A tryptophan on one of the target's helices marks this binding site, with the nanobody's CDR3 lying against it. The target is a helix-turn-helix domain-containing protein from Cyanophyceae, resembling InsJ of insertion element IS150. Every structure and outcome here is a model's prediction, and none comes from experiment.

Target sequence: MSGILKIEISESEEQLRKLLKQVHEPLAKERIQVLFWIKTKQAETVNHLATLIGRHRTTGSRWLSQYRSKGLNSLLEIGKSSGRTKAIA

Starting nanobody: QVQLQESGGGLVQAGGSLRLSCAASGYTGILRYMGWYRQAPGKEREFVAAINSGGSTSYADSVKGRFTISRDNAKNTVYLQMNSLKPEDTAVYYCAALSRESLGEFYWGQGTQVTVSS

Modelled complex:
Amino acid sequence: MSGILKIEISESEEQLRKLLKQVHEPLAKERIQVLFWIKTKQAETVNHLATLIGRHRTTGSRWLSQYRSKGLNSLLEIGKSSGRTKAIA
Amino acid sequence: QVQLQESGGGLVQAGGSLRLSCAASGYTGILRYMGWYRQAPGKEREFVAAINSGGSTSYADSVKGRFTISRDNAKNTVYLQMNSLKPEDTAVYYCAALSRESLGEFYWGQGTQVTVSS
């Protein structure tokens, strides 16, 4: 089942466009692209989003979970730590 | 600049089939995403089907089992085989694409009309 995206994006379409132009770090930019596609209704389901980003479906879901719990700024910094506590060894 | 040209639309009776094509030009690489959206009169444009450069596909629930998307990467061309057409499939069908360089905005074609009569 493709799962309909039901997340609400607090930022406006214009705010997200500005961020896309300003953010240079590739992974952070990709995460903002996800919010933009959801906000503009260009991505409608989890599987559709996976097709857009070209990654496993769980990747987009993790980013959206992070966004929902910690907000936009957490996505701008998540590239160095995913928020999963993996073995640091 | 990526340019998209749709073809294959027309008038068909319910239960019939059509095959849409969309050719991309003005881009020398493989487009990372190509897809189909549709817009019926008085409604917002809605997602139909998409395929990425790796061959992964997605479909709107309303078309699963009836529509099949495919692509020819050598030609940067995407196809939509539409079977078991219903009057509610009547819409202008737009091809959409993202290049590797795209920030978030899709490239769009001009659209091709599909009309399904009952």
């Amino acid at each position: 089942m493709s799962g309909i995206l039901k997340i609400e994006i607090s930022e406006s379409e214009e705010q997200l466009r500005k961020l896309l132009k300003q953010v240079h770090e590739p992974l952070a930019k990709e995460r903002i692209q996800v919010l933009f596609w959801i906000k503009t209704k260009q991505a409608e389901t989890v599987n559709h989003l996976a097709t857009l980003i070209g990654r496993h479906r769980t990747t987009g879901s993790r980013w959206l979970s992070q966004y929902r719990s910690k907000g936009l700024n957490s996505l701008l910094e998540i590239g160095k730590s995913s928020g999963r506590t993996k073995a640091i060894a | 600049q990526v340019q998209l040209q749709e073809s294959g639309g027309g008038l068909v009776q319910a239960g019939g089939s059509l095959r849409l094509s969309c050719a991309a030009s003005g881009y020398t690489g493989i487009l990372r995403y190509m897809g189909w959206y549709r817009q019926a009169p008085g409604k917002e444009r809605e997602f139909v089907a998409a395929i990425n450069s790796g061959g992964s596909t997605s479909y709107a629930d309303s078309v699963k089992g009836r529509f099949t998307i495919s692509r020819d990467n050598a030609k940067n061309t995407v196809y939509l085989q539409m079977n078991s057409l219903k009057p509610e499939d009547t819409a202008v069908y737009y091809c959409a694409a993202l290049s590797r360089e795209s920030l978030g905005e899709f490239y769009w074609g001009q659209g091709t009309q599909v009309t399904v009569s009952s």

Residues are numbered sequentially along each chain, not by an antibody scheme. All mutations are in the binder, and each variant is made from and compared with the parent, the best design so far.

## Variant 1: positions 105 and 106

In CDR3, glutamate 105 goes to valine and phenylalanine 106 to threonine. Glu105 forms a salt bridge with target Arg17 and rests on Phe36, while Phe106 lies against target Gln42 and Leu52. The predicted effect on binding is a large reduction. Val105 finds no lasting partner, Thr106 hydrogen-bonds to target Gln42, and bonds elsewhere to target Thr51 and Gln33 disappear. Lost charge pairing and lost packing may both contribute.

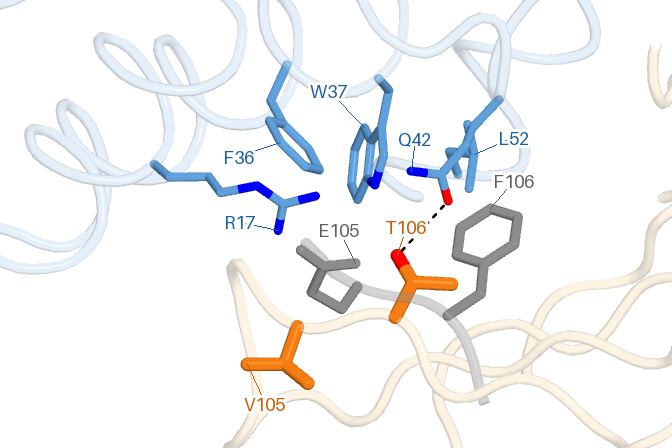
Glutamate 105 to valine and phenylalanine 106 to threonine, old side chains gray and new orange, with target Arg17, Phe36, Gln42 and Leu52 in blue. Only one of the repeated predictions is pictured each time, with dashes for its possible hydrogen bonds; only those that persist from model to model count as bonds in the text.

## Variant 2: position 30

Isoleucine 30 to threonine alters a CDR1 residue with no stable target contact. As modeled, it appears to leave binding unaffected, and the parent stays. Thr30 is equally uninvolved, which probably explains why its added polarity matters little.

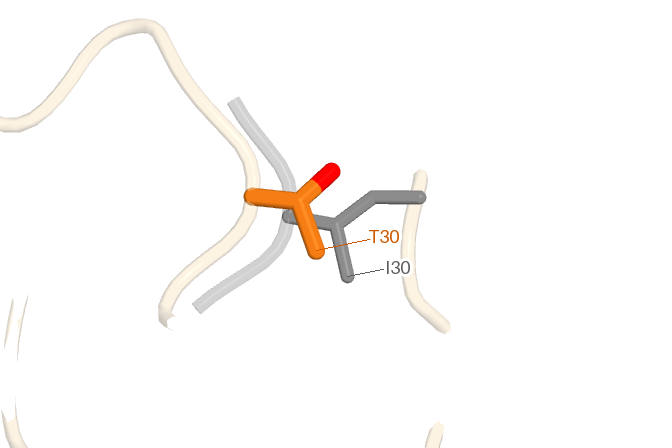
Isoleucine 30 to threonine, with no target residue near enough to draw.

## Variant 3: positions 56 and 106

Serine 56 to glutamine in CDR2 accompanies phenylalanine 106 to tyrosine. Ser56 grazes target Thr51, and Phe106 covers target Gln42 and Leu52. Predicted engagement wanes. Gln56 makes only glancing contacts, while Tyr106 keeps the ring's packing and bonds to the target's Gln42 backbone. Binder Phe47 loses its hold on target Glu44, which may outweigh the new bond.

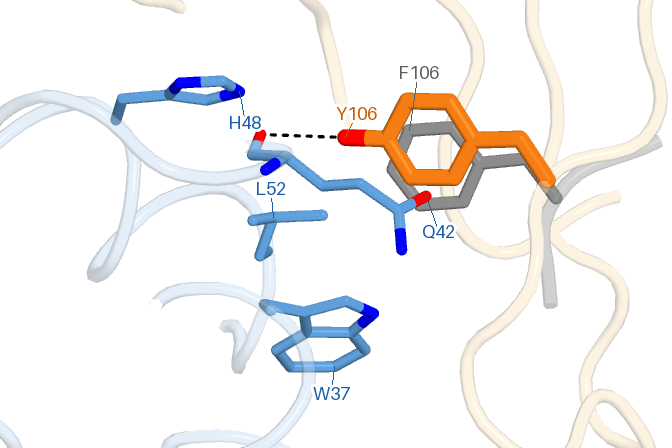
Phenylalanine 106 to tyrosine, beside target Trp37, Gln42, His48 and Leu52.

## Variant 4: positions 33 and 58

Tyrosine 33 goes to phenylalanine in CDR1, and serine 58 to glycine in CDR2. Tyr33 hydrogen-bonds to target His48 and packs against Thr51 and Leu52, while Ser58 bonds to target Thr51. The variant is predicted to perform far worse than the parent. No reliable bound structure emerges. Each mutation removes a hydrogen-bonding hydroxyl, a plausible cause, but their shares cannot be separated.

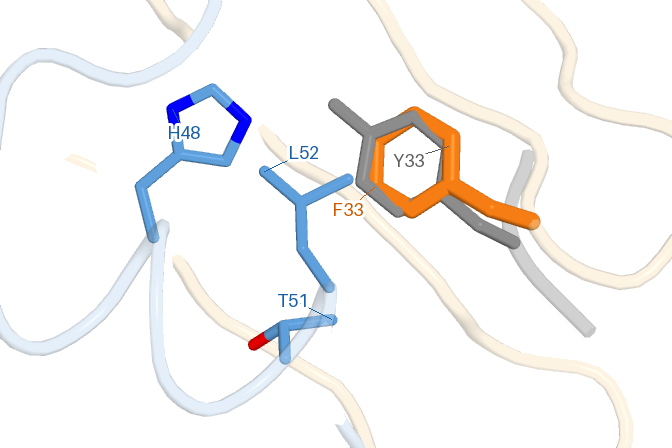
Tyrosine 33 to phenylalanine, with target His48, Thr51 and Leu52.

## Variant 5: position 98

Leucine 98 to phenylalanine enlarges a CDR3 side chain resting on target Trp37. The computed effect is a reduction in binding. Phe98 still meets that tryptophan, but binder Arg32 loses its bond to the target's Leu52 backbone, and the backbones of binder Ser102 and Leu103 release target Gln33. In this parent, the loop may have to shift to fit the ring.

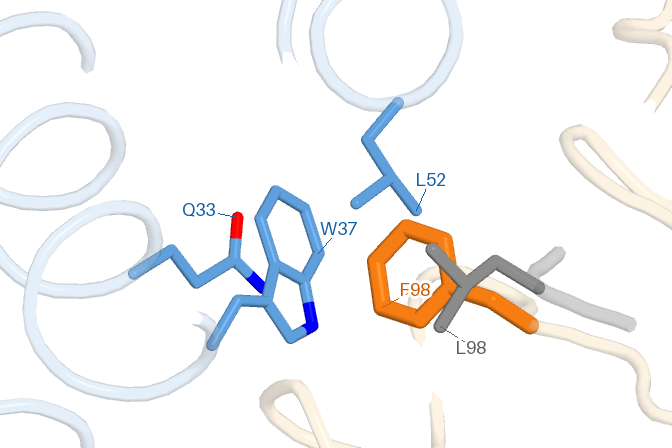
Leucine 98 to phenylalanine, near target Gln33, Trp37 and Leu52.

## Variant 6: positions 33 and 102

Tyrosine 33 to valine comes with serine 102 to arginine in CDR3. Tyr33 contacts target His48, Thr51 and Leu52, and the Ser102 backbone bonds to target Gln33. In the model, the pair appears to impair binding severely. Val33 reaches only target Leu52, and Arg102 has no settled contact. Valine's short, nonpolar side chain cannot replace the tyrosine's hydrogen bond, which is probably part of the cost.

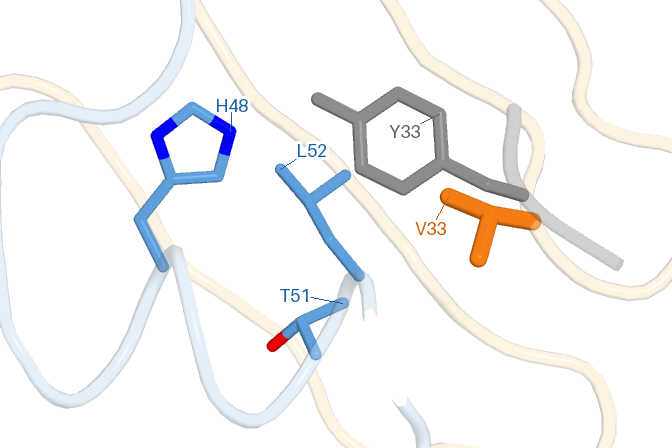
Tyrosine 33 to valine, with target His48, Thr51 and Leu52.

## Variant 7: positions 98 and 103

Leucine 98 goes to glutamate and leucine 103 to serine, both in CDR3. Leu98 lies on target Trp37, while Leu103 touches target Lys21 and bonds through its backbone to Gln33. Modeled engagement falls sharply. Glu98 remains against the tryptophan, and Ser103 only brushes the target. Placing a carboxylate on an aromatic surface, partly away from water, is a likely penalty.

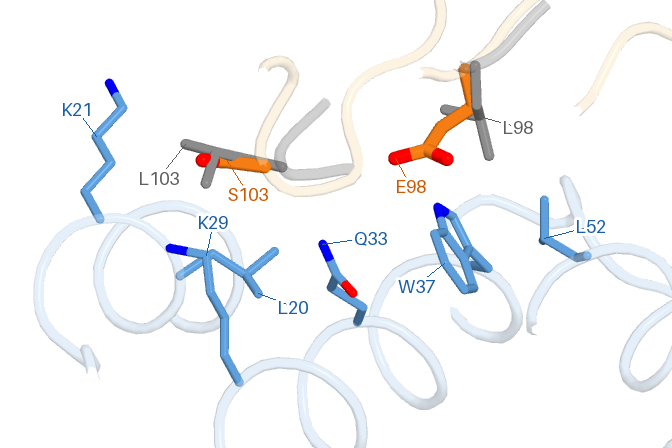
Leucine 98 to glutamate and leucine 103 to serine, with target Lys21, Gln33 and Trp37.

## Variant 8: positions 58 and 103

Serine 58 to histidine replaces a hydrogen-bond partner of target Thr51, and leucine 103 to phenylalanine replaces a contact with target Lys21 and Gln33. The variant is expected to bind worse than the parent. His58 bonds to target Glu44 and Thr45 and leans on Asn47 and His48, while Phe103 meets target Lys29 and Gln33. These gains may come at the framework's expense, as binder Tyr37 and Phe47 lose bonds to target His48 and Glu44, respectively.

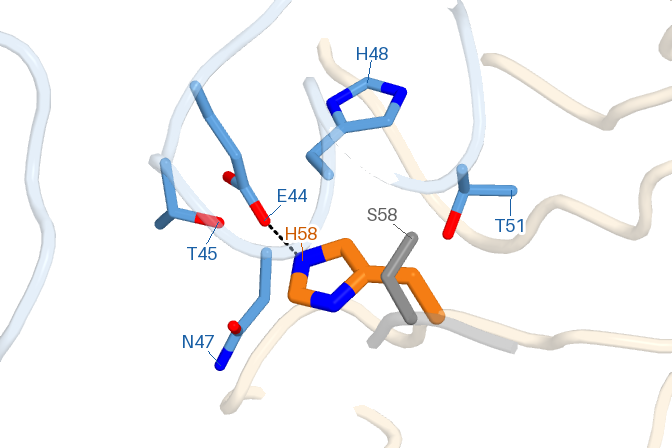
Serine 58 to histidine, among target Glu44, Thr45, Asn47, His48 and Thr51.

## Variant 9: positions 33 and 58

Tyrosine 33 to leucine and serine 58 to asparagine replace side chains that hydrogen-bond to target His48 and Thr51, respectively. The effect on predicted binding is a steep reduction. The binder cannot be placed with confidence, so no contacts explain the result, though leucine plainly lacks the tyrosine's ring and hydroxyl.

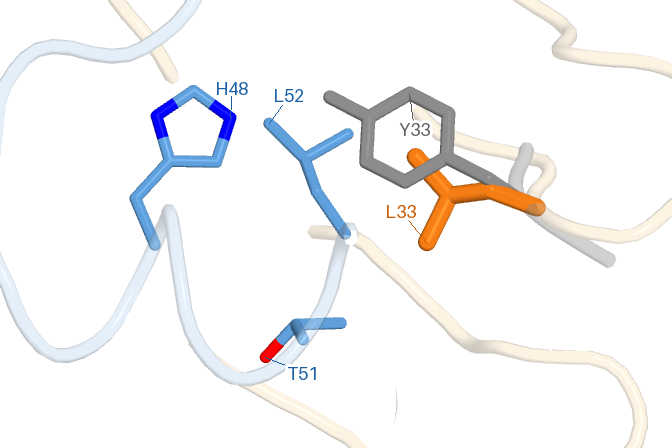
Tyrosine 33 to leucine, with target His48, Thr51 and Leu52.

## Variant 10: positions 102 and 103

Serine 102 goes to asparagine and leucine 103 to asparagine. Both original backbones bond to target Gln33, and Leu103 also touches target Lys21. Modeled binding appears essentially unaffected, so the parent stays. Asn102 has no persistent contact, Asn103 bonds to target Lys29, and binder Glu105 and Phe106 gain packing on target Arg17 and Trp37, respectively. This stretch seems able to trade one set of contacts for another.

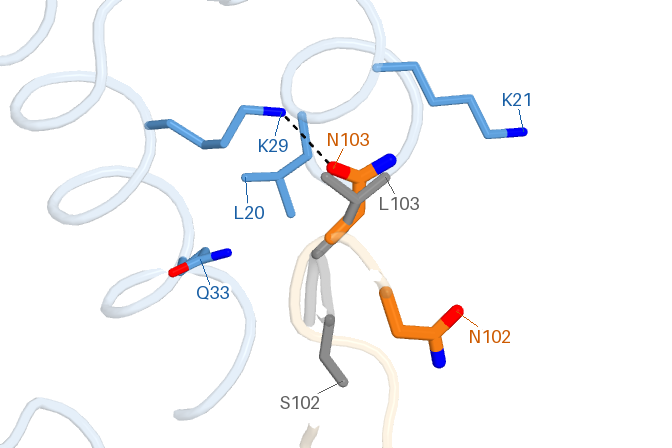
Serine 102 and leucine 103, each to asparagine, near target Lys21, Lys29 and Gln33.

## Variant 11: position 104

Glycine 104 to proline changes a CDR3 residue whose only contact is a backbone hydrogen bond to target Trp37. Predicted engagement intensifies, and this variant becomes the parent. Pro104 keeps that bond and nestles against target Leu20, Phe36 and Trp37, while binder Leu103 and Phe106 also settle on the tryptophan. Bonds to target Gln33 and the Leu52 backbone are lost. Proline probably more than compensates by filling a hydrophobic hollow and stiffening the loop.

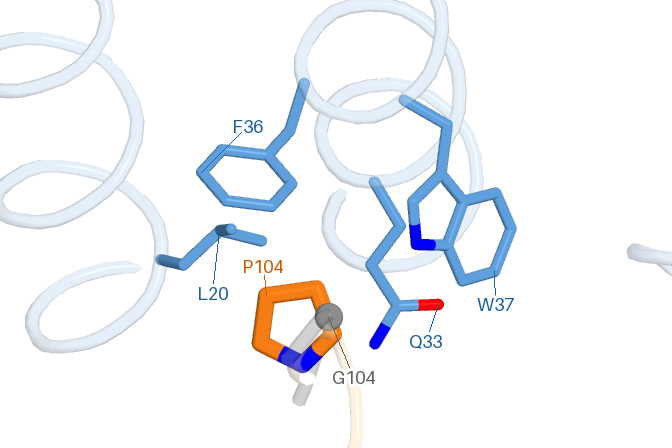
Glycine 104 to proline, with target Leu20, Gln33, Phe36 and Trp37.

## Variant 12: positions 98 and 105

Leucine 98 to phenylalanine is now paired with glutamate 105 to aspartate. Leu98 rests on target Trp37, and Glu105 pairs with target Arg17. The variant is predicted to outperform the parent, and both mutations carry forward. Phe98 spans target Trp37 and Leu52, and Asp105 keeps the salt bridge. Pro104 exchanges its contacts with target Trp37 for ones with Arg17 and Gln33. Since Phe98 alone is unfavorable in the starting design, its value may depend on Pro104, the shorter acid or both.

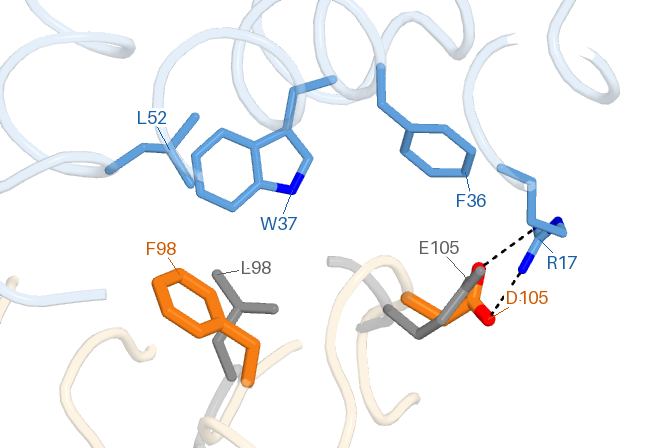
Leucine 98 to phenylalanine and glutamate 105 to aspartate, with target Arg17, Phe36, Trp37 and Leu52.

## Variant 13: positions 33 and 100

Tyrosine 33 goes to arginine, and arginine 100 to tyrosine in CDR3. Tyr33 sits against target His48, Thr51 and Leu52, whereas Arg100 has no regular partner. The computed effect is a large loss of binding. There is no trustworthy bound arrangement to inspect, but removing the well-connected Tyr33 is the likelier cause.

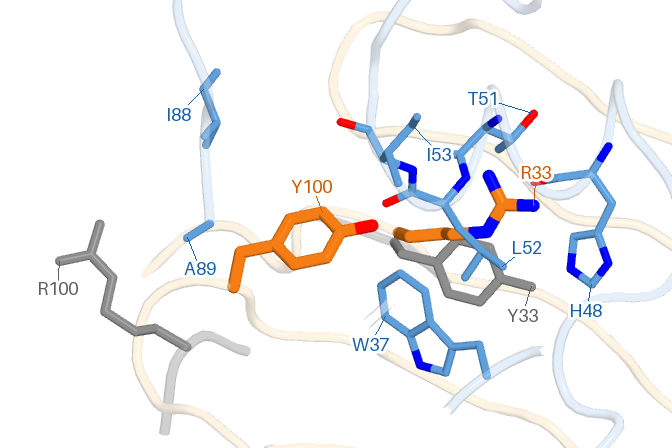
Tyrosine 33 to arginine and arginine 100 to tyrosine, laid onto the parent's pose, with target Trp37, His48, Thr51 and Leu52.

## Variant 14: positions 33 and 58

Tyrosine 33 to isoleucine joins serine 58 to glycine. Tyr33 bonds to target His48 and covers Thr51 and Leu52, while Ser58 bonds to target Thr51 and touches Asn47. The modeled pair appears to impair binding greatly. Ile33 retains only target Leu52. The backbones of binder Gly58 and Thr57 now bond to target Thr51, but apparently cannot make up for the missing side-chain contacts.

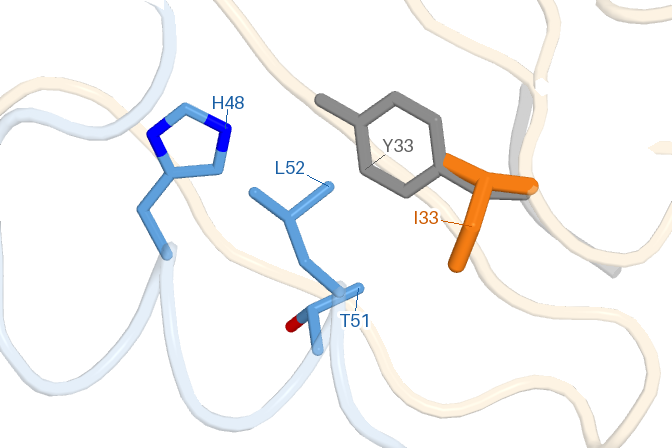
Tyrosine 33 to isoleucine, with target His48, Thr51 and Leu52.

## Variant 15: position 50

Alanine 50 to valine enlarges a CDR2 residue that just reaches target His48 and Thr51. Predicted engagement drops steeply. Val50 packs against both, but binder Tyr33 loses its packing on target His48. Binder Ser58 leaves target Asn47 and Thr51 to bond with the His48 backbone. The branched side chain probably crowds neighbors that already fit well.

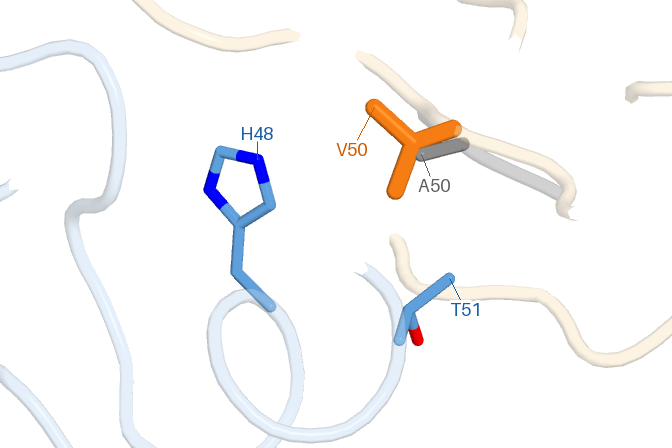
Alanine 50 to valine, beside target His48 and Thr51.

## Variant 16: positions 52 and 106

Asparagine 52 goes to aspartate in CDR2, and phenylalanine 106 to leucine. Asn52 rests on target Thr51 and bonds to its backbone, while Phe106 contacts target Trp37, Gln42 and Leu52. The variant is computed to bind far worse than the parent. Asp52 only skims the threonine, and Leu106 keeps just target Gln42. Aspartate lacks the amide's hydrogen-bond donor, a plausible cause, though reduced packing may contribute.

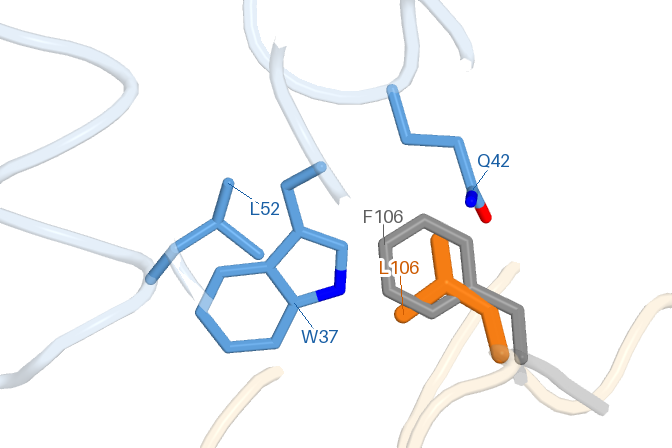
Phenylalanine 106 to leucine, with target Trp37, Gln42 and Leu52.

## Variant 17: positions 58 and 106

Serine 58 to alanine accompanies phenylalanine 106 to tryptophan. Ser58 contacts target Asn47 and Thr51, and Phe106 lies across target Trp37, Gln42 and Leu52. The predicted effect is a large reduction in binding. Ala58 touches target Asn47 and His48 but loses the Thr51 bond. Trp106 keeps the packing and bonds to target Gln42, yet binder Phe47 parts from target Glu44. The Tyr106 variant shares that loss, so larger rings here may disturb the framework's fit.

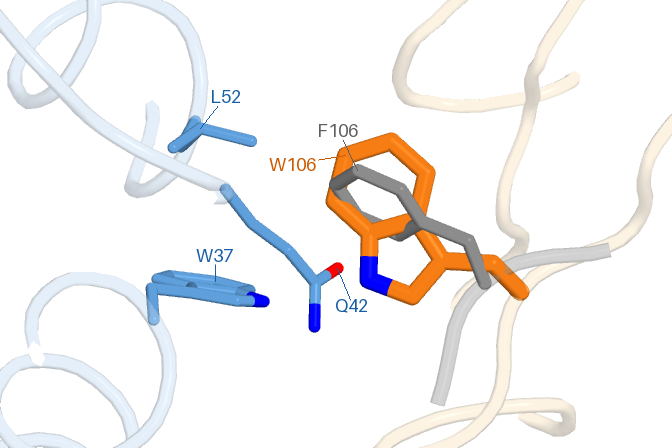
Phenylalanine 106 to tryptophan, with target Trp37, Gln42 and Leu52.

## Variant 18: positions 103 and 104

Leucine 103 goes to phenylalanine and proline 104 to leucine. Both original residues contact target Gln33, and Pro104 also fits against target Arg17, Leu20 and Phe36. As modeled, binding appears strongly impaired. Phe103 makes a backbone bond to target Gln33, Leu104 keeps only target Arg17 and Leu20, and binder Phe98 leaves target Leu52. The loop may have lost a shape that proline imposes.

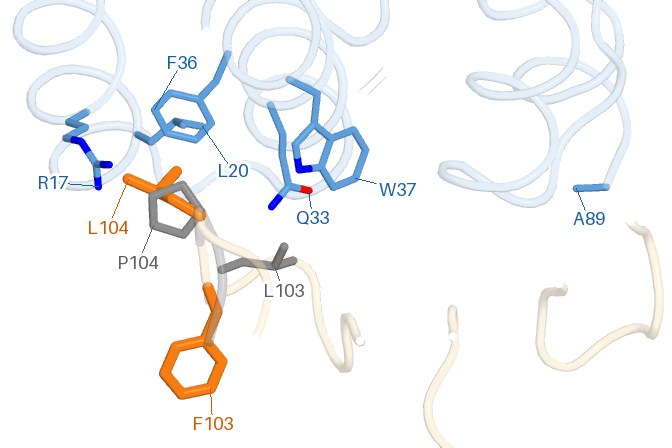
Leucine 103 to phenylalanine and proline 104 to leucine, near target Arg17, Leu20, Gln33 and Phe36.

## Variant 19: positions 31 and 106

Leucine 31 to phenylalanine in CDR1 comes with phenylalanine 106 to methionine. Leu31 has no sustained contact, while Phe106 touches target Trp37, Gln42 and Leu52. Predicted engagement strengthens, and both mutations are kept. Phe31 also lacks a steady partner, and Met106 holds target Trp37 and Gln42. In the framework, Arg45 gains bonds to the backbones of target Thr40 and Lys41, and Trp108 meets target Gln42. Flexible methionine may let the framework settle closer, though neither mutation is tested alone.

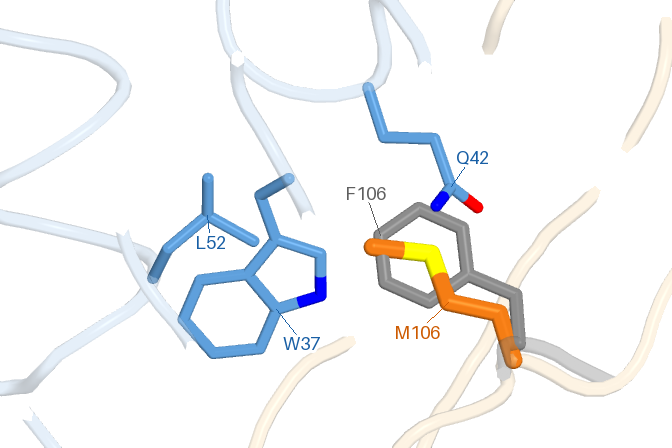
Phenylalanine 106 to methionine, with target Trp37, Gln42 and Leu52.

## The resulting design

The best design overall: QVQLQESGGGLVQAGGSLRLSCAASGYTGIFRYMGWYRQAPGKEREFVAAINSGGSTSYADSVKGRFTISRDNAKNTVYLQMNSLKPEDTAVYYCAAFSRESLPDMYWGQGTQVTVSS

It carries Phe31, Phe98, Pro104, Asp105 and Met106. It is predicted to bind far better than the start, with a confidently modeled interface.

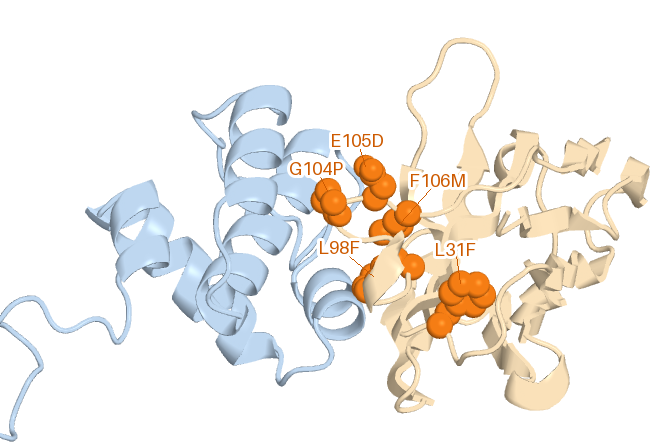
The whole final complex, target pale blue and binder pale orange, with side chains that differ from the start as orange spheres.

Around target His48 and Thr51, the predictions favor keeping the binder's hydrogen-bonding Tyr33, Asn52 and Ser58, with a small Ala50 beside them. Every variant replacing Tyr33 fares far worse, although each carries a second mutation. The framework also carries the interface: Tyr37 and Phe47 hold target Gln42, Glu44 and His48, while the binder's own Glu44 and Arg45 engage target Lys41.

Around target Trp37, the predictions favor a closely packed, largely hydrophobic CDR3. That means proline at binder position 104, an acid at 105 facing target Arg17, and phenylalanine at 98 when Pro104 and Asp105 accompany it. Methionine suits 106, at least alongside Phe31. Binder positions 30, 102 and 103 tolerate some polar replacements.

The predictions argue against added bulk at binder position 50 and, less certainly because the mutations are paired, against acids at 52 or 98 and larger rings at 106. They also disfavor new hydrogen bonds gained at the cost of the framework's existing ones.